# Design review: a minibinder for a DUF4878 domain-containing protein

The target is a DUF4878 domain-containing protein from Chitinophagaceae.

Target sequence: MLIMKKLIGSFCLLATLSCNSGSEGFKKAENAQDAGTEFIRASLDGDYDKAAFYLLKDSTNTLLFEKQQTNYKQLSSKEKDKYKSATIRPVAITSDNDSTVEYKYYHTSNPADTTTLRIIRQQDTWLVDLKSVIKM

Starting binder sequence: DFEFFFEDPDGNRGKTIFRPPAGATSRERRRRIRRFFRQIFNNLADRQGYTFEQLEAMRRAFRAALEADQ

All structures and binding outcomes here are computed predictions, not measurements.

## 1. R32K/N43L

R32K/N43L, in the binder's first helix, comes out far behind the starting design in the prediction. K32 preserves the salt bridge to target D98. L43 rests against target Q33 and T37 but gives up asparagine's hydrogen bonds to D34, T37 and the Q33 backbone. That loss is the likelier cause, although this candidate does not separate the mutations.

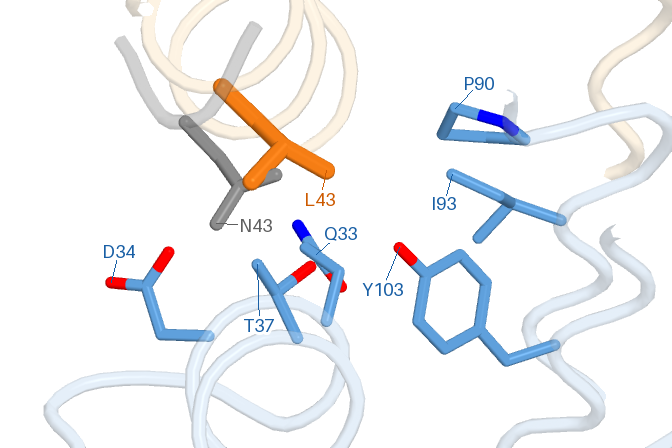
N43L, with the old side chain in gray, the new one in orange, and target Q33, D34, T37, P90, I93 and Y103 in blue. In every panel, a dashed line is a polar contact in that particular model; the text follows the consensus of the predictions, so the two can differ.

## 2. N43H

N43H is favored by the calculation over the starting design and becomes the baseline. Histidine keeps a hydrogen bond to target D34, adds one to Y103, and lies against Q33, T37 and Y103. Its ring probably suits this site by combining a broad surface with polar nitrogens. Binder R47 and Q48 also gain polar contacts, while D8, P9 and D10 lose some of their interactions.

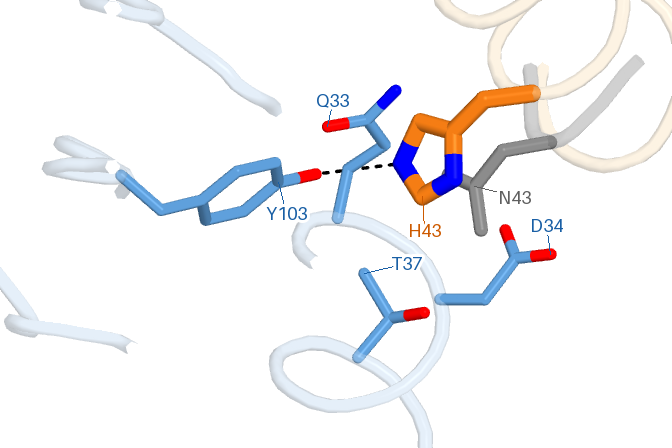
N43H beside target Q33, D34, T37 and Y103.

## 3. I17Q/R32K

By the score, I17Q/R32K is far inferior to the baseline. Q17, in the binder's second strand, retains backbone hydrogen bonds to target I93 and S95 and contact with T94. Binder K32 still pairs with target D98. Binder R47 loses its hydrogen bond to target T37, but the contacts hardly explain so large a drop, and neither mutation can be singled out.

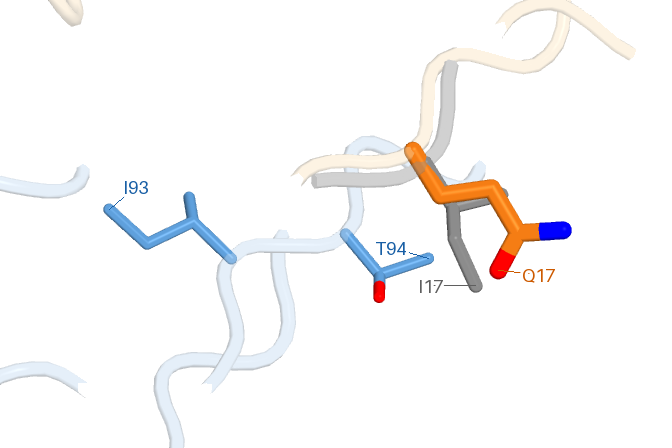
I17Q beside target I93 and T94.

## 4. N12R

N12R is expected to reduce affinity relative to the baseline. The asparagine, in the binder's second strand, only grazes target Y106, whereas arginine lies against it and hydrogen-bonds to the backbone of target P111. Binder Q48 loses its hydrogen bond to target R89. Holding a long, flexible side chain in place may cost more than the new contacts return.

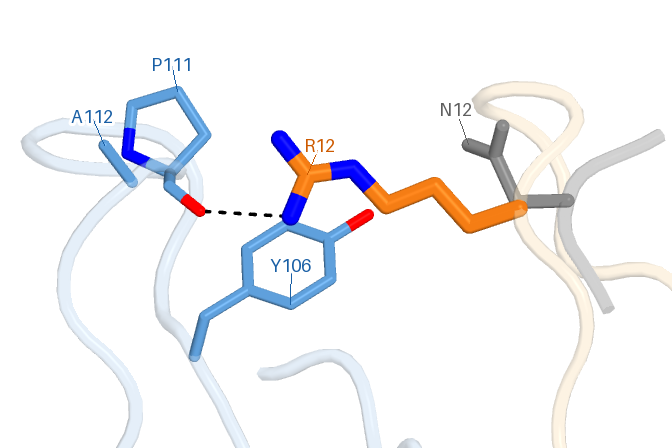
N12R with target Y106, P111 and A112.

## 5. H43L

The calculation strongly disfavors H43L against the baseline. Leucine still touches target Q33 and T37, but it loses contact with Y103 and cannot hydrogen-bond to that residue or D34. Binder R47 also lets go of target D34 and T37. This single mutation suggests that hydrophobic contact alone is insufficient at binder position 43.

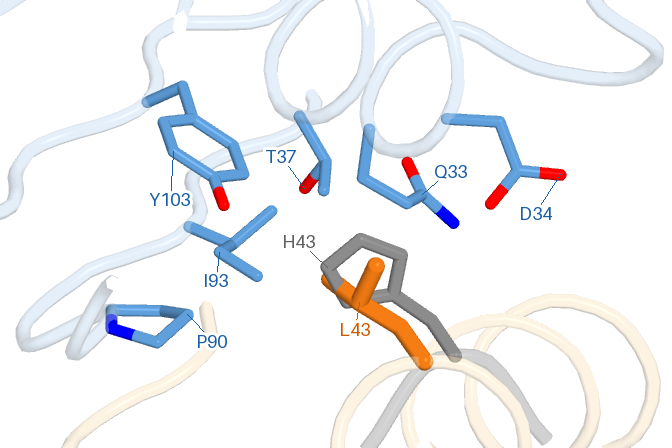
H43L among target Q33, D34, T37, P90, I93 and Y103.

## 6. D10E

D10E, in the loop between the binder's strands, falls behind the baseline in the prediction. Both acids form a salt bridge to target R89, but with glutamate, binder Q48 loses its hydrogen bond to that arginine and binder R47 its bond to target T37. Other contacts appear, so the extra methylene may shift the fit unfavorably despite conserving the charge.

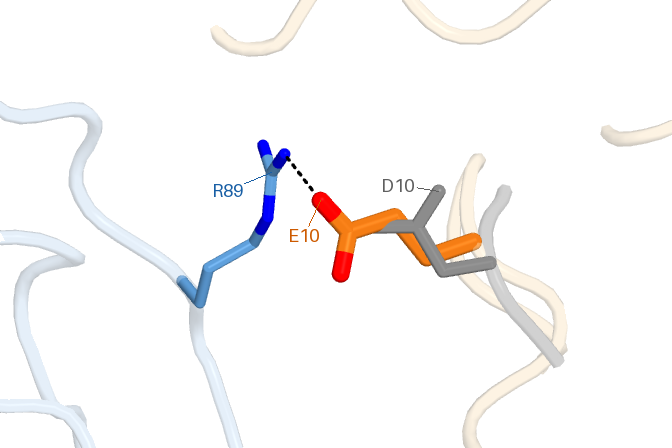
D10E opposite target R89.

## 7. I17R

I17R is inferior to the baseline by the score. Backbone pairing with target I93 and S95 persists, as does contact with T94, while binder R47 and Q48 lose hydrogen bonds farther away. Isoleucine is β-branched and favors an extended strand. Arginine, like the earlier glutamine, lacks that branching and may support the pairing less well.

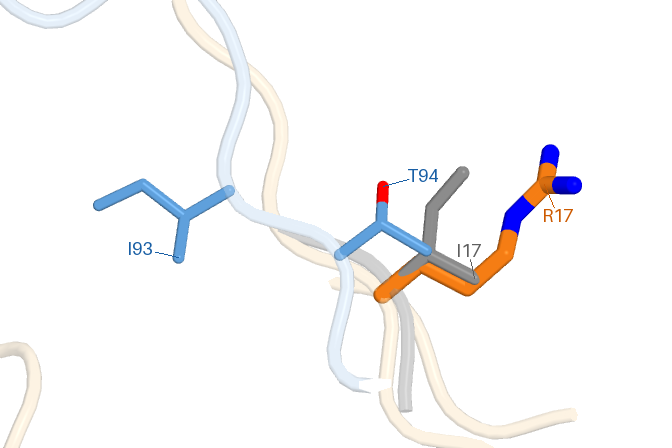
I17R alongside target I93 and T94.

## 8. I17D/L44Y

I17D/L44Y is expected to reduce affinity sharply from the baseline. The binder cannot be placed reliably, so its new contacts are unknown. Aspartate is a poor strand former to put beside target T94, and tyrosine may crowd the spot where L44, on the binder's helix, brushes target P90. Either or both could be responsible.

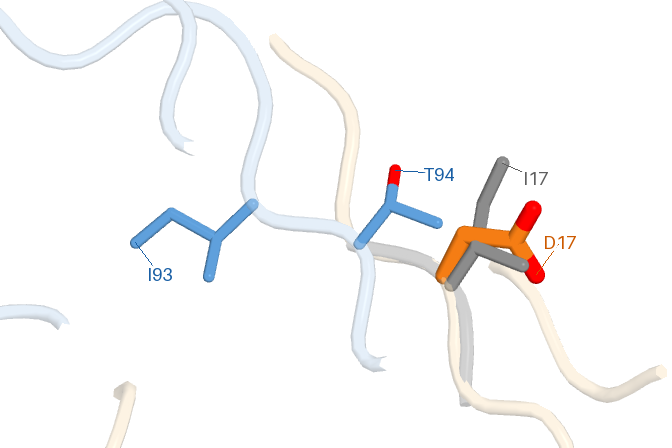
I17D with target I93 and T94.

## 9. R13K/F18S

R13K/F18S comes out about level with the baseline in the prediction and is not carried forward. Both sites lie in the binder's second strand. The faint contact of R13 with target V91 fades with lysine, and serine at binder position 18 skims target S95 just as phenylalanine does. Neither original side chain appears central to the interface.

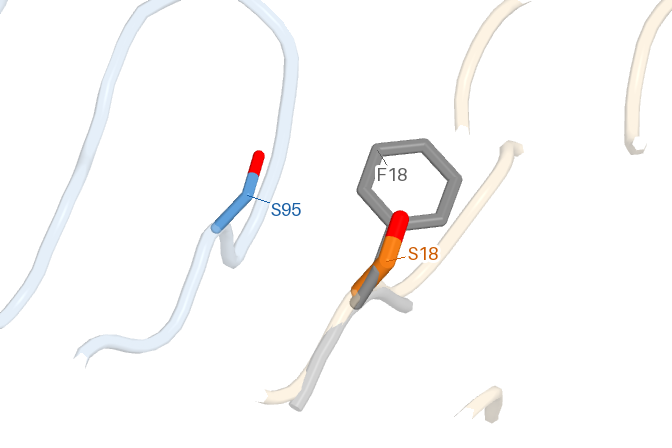
F18S near target S95, with the old binder superimposed on the new pose.

## 10. H43M

With H43M, the design is far inferior to the baseline by the score. Methionine reaches target Q33, P90 and Y103 but loses the hydrogen bonds to D34 and Y103, and binder R47 again releases target D34 and T37. Together with the leucine result, this points to a need for hydrogen bonding at binder position 43.

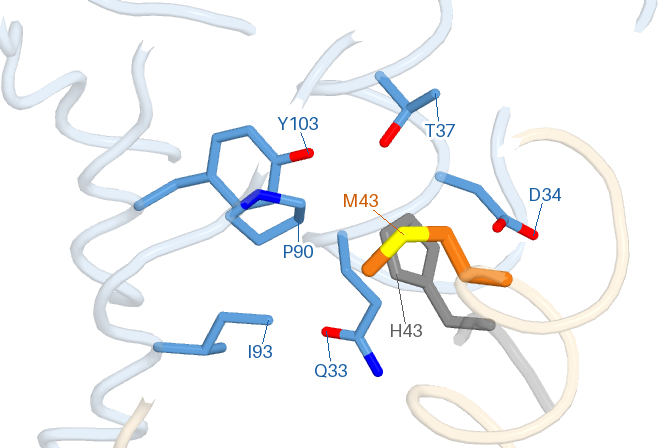
H43M among target Q33, D34, T37, P90, I93 and Y103.

## 11. F18L/R47L

F18L/R47L is expected to enhance affinity, and both mutations join N43H in the baseline. Binder position 18 remains in marginal contact with target S95. In the loop after the binder's helix, position 47 trades a salt bridge to target D34 and a hydrogen bond to T37 for nonpolar contact with the P90 ring. Binder D8 and P9 regain contact with target R89, while binder Q48 loses its hydrogen bonds. Leucine against proline is a plausible source of the gain, but neither mutation is tested alone.

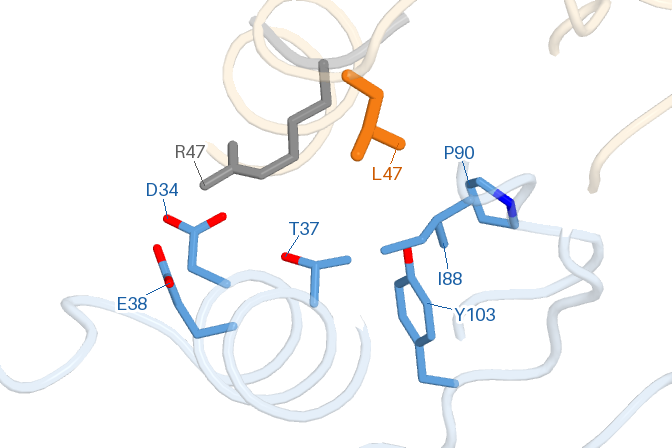
R47L with target D34, T37, E38, I88, P90 and Y103.

## 12. T16M

Compared with the new baseline, T16M is disfavored by the calculation. Either residue at this position in the binder's second strand makes only glancing contact with target I93, so the contacts do not explain the result. Losing a β-branched residue may weaken the strand.

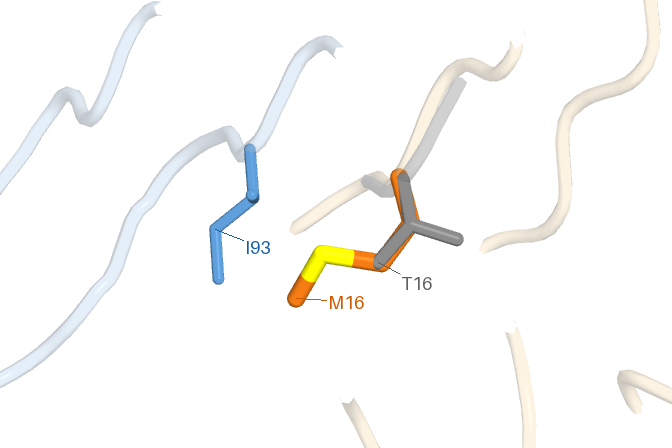
T16M near target I93.

## 13. R32E

R32E is expected to leave affinity about unchanged, and the baseline stands. Reversing the charge on this binder helix residue removes the salt bridge to target D98, and glutamate finds no lasting partner. The bridge therefore seems to contribute little, as is common for ion pairs that compete with water.

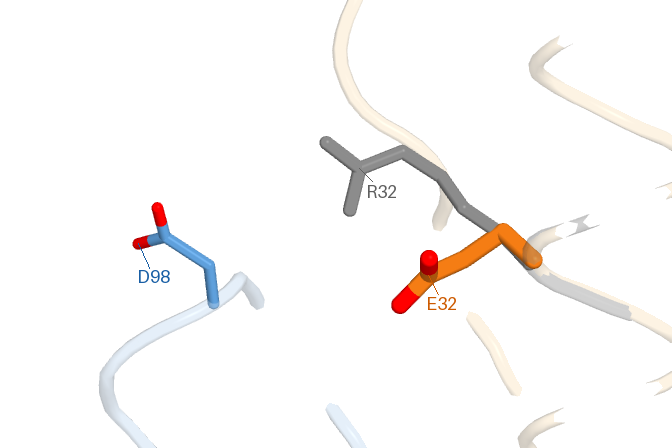
R32E near target D98.

## 14. K15Q/R32S

The calculation has no clear preference between K15Q/R32S and the baseline, which is retained. Q15, in the binder's second strand, keeps the backbone hydrogen bonds to target V91 and I93, which do not require a lysine side chain. Binder S32 gives up the bridge to target D98, again suggesting that it is dispensable.

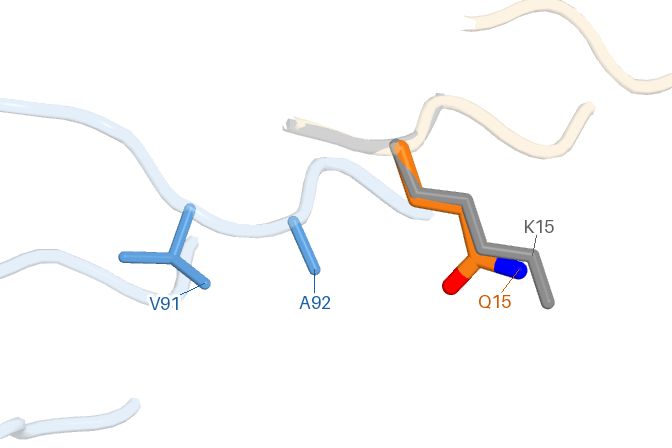
K15Q beside target V91 and A92.

## 15. I40Y

In the prediction, I40Y lands far behind the baseline. Isoleucine on the binder's helix sits against target I93, whereas the tyrosine candidate yields no dependable bound arrangement. A larger ring with a polar tip probably fits this aliphatic contact poorly, though it could also disturb the binder's own fold.

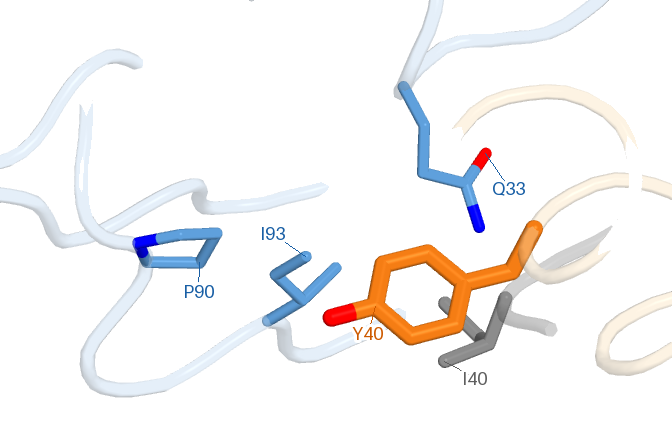
I40Y with target Q33, P90 and I93.

## 16. F6H

F6H is disfavored by the calculation relative to the baseline. Phenylalanine in the binder's first strand rests on target P90, while histidine makes no persistent target contact. Proline rings pair well with aromatic faces, and the smaller, more polar imidazole appears to be a weaker partner here.

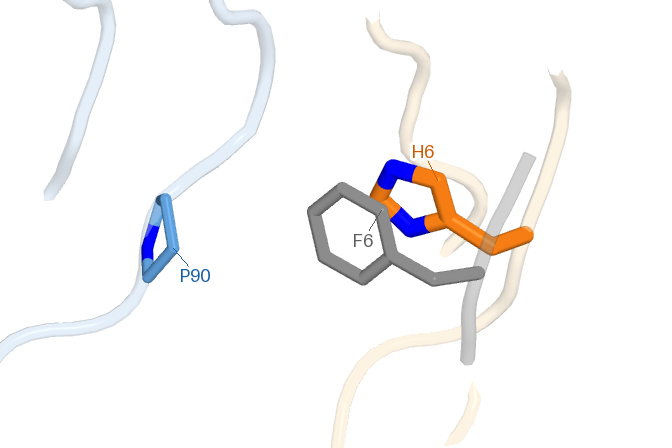
F6H near target P90.

## 17. R19T

R19T is comparable to the baseline by the score and is not adopted. Threonine, in the binder's second strand, preserves the backbone hydrogen bonding to target S95 and contact with D96, losing only the salt bridge to D96. Strand pairing seems to matter more here than charge.

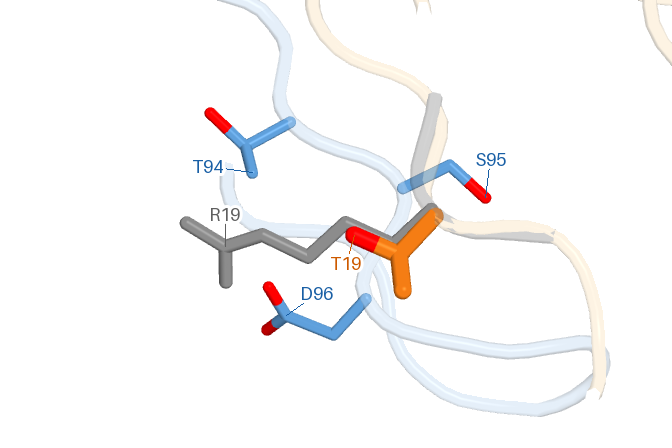
R19T alongside target T94, S95 and D96.

## 18. G14I/L44R

G14I/L44R is heavily disfavored by the calculation against the baseline. Binder G14 and L44 lightly touch target V91 and P90, respectively, and with both replaced the modeled complex is too uncertain to read. Isoleucine adds bulk where the strand has no side chain, and arginine brings charge toward a nonpolar patch. Their effects cannot be separated.

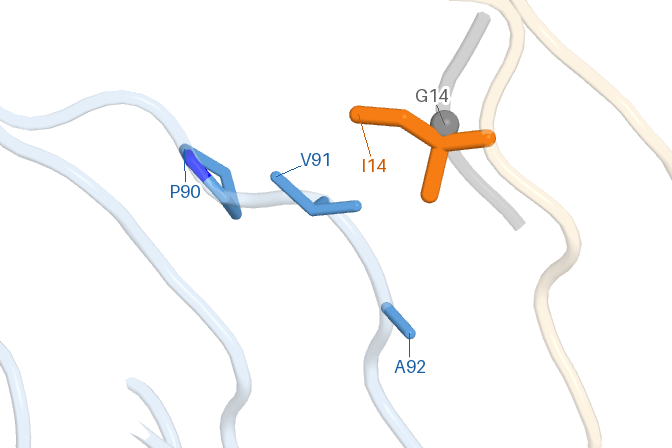
G14I near target P90, V91 and A92, with the candidate superimposed on the earlier design's pose.

## 19. K15R/I17V

K15R/I17V roughly ties with the baseline in the prediction, so neither mutation is kept. Backbone pairing with target V91, I93 and S95 survives, and binder V17 still meets target T94. Valine shares isoleucine's hydrophobic, β-branched character, which may explain why this candidate holds up where those with glutamine, arginine or aspartate do not.

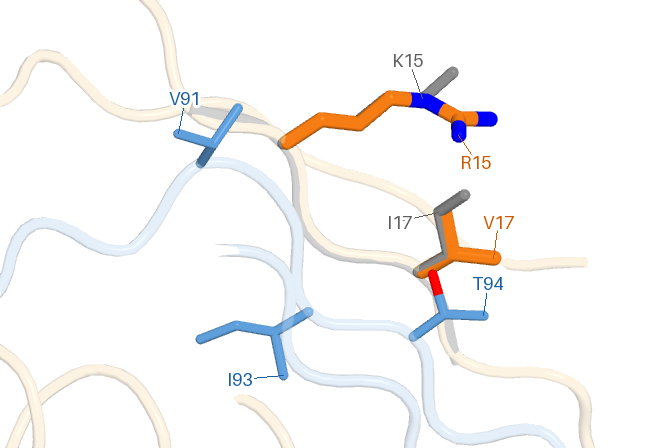
K15R and I17V beside target V91, I93 and T94.

## The resulting design

The best design overall is F18L/N43H/R47L. It comes out far ahead of the starting design in the prediction, and its interface is modeled with confidence.

Final binder sequence: DFEFFFEDPDGNRGKTILRPPAGATSRERRRRIRRFFRQIFNHLADLQGYTFEQLEAMRRAFRAALEADQ

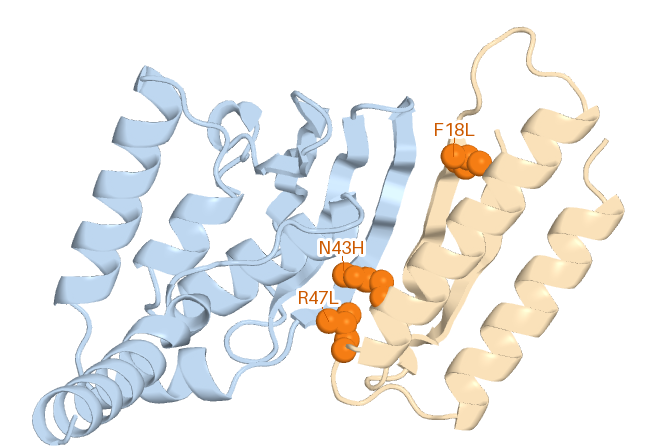
The final complex, with the target in pale blue, the binder in pale orange, and side chains that differ from the start as orange spheres.

## What the predictions favor

The predictions favor a binder strand whose positions 15, 17 and 19 pair through the backbone with target V91, I93 and S95. Side chains can vary at binder positions 15 and 19, but position 17 does best with isoleucine or valine, and threonine is preferred to methionine at 16.

On the binder's helix, position 43 calls for a side chain that can both pack and hydrogen-bond among target Q33, D34, T37 and Y103. Histidine leads asparagine, while leucine and methionine fare much worse.

Nonpolar partners suit target P90 and I93: binder F6 and L47 cover the proline, and binder I40 meets the isoleucine. Around target R89 and Y106, the final model uses binder D8, P9, D10 and N12, with the short D10 and N12 preferred to the longer replacements tried.

The salt bridges to target D96 and D98 appear optional. The changes to avoid in the binder are a nonpolar residue at 43, a polar or charged one at 17, tyrosine at 40 and histidine at 6. Added bulk at binder positions 14 and 44 also looks risky, although that evidence comes only from paired mutations.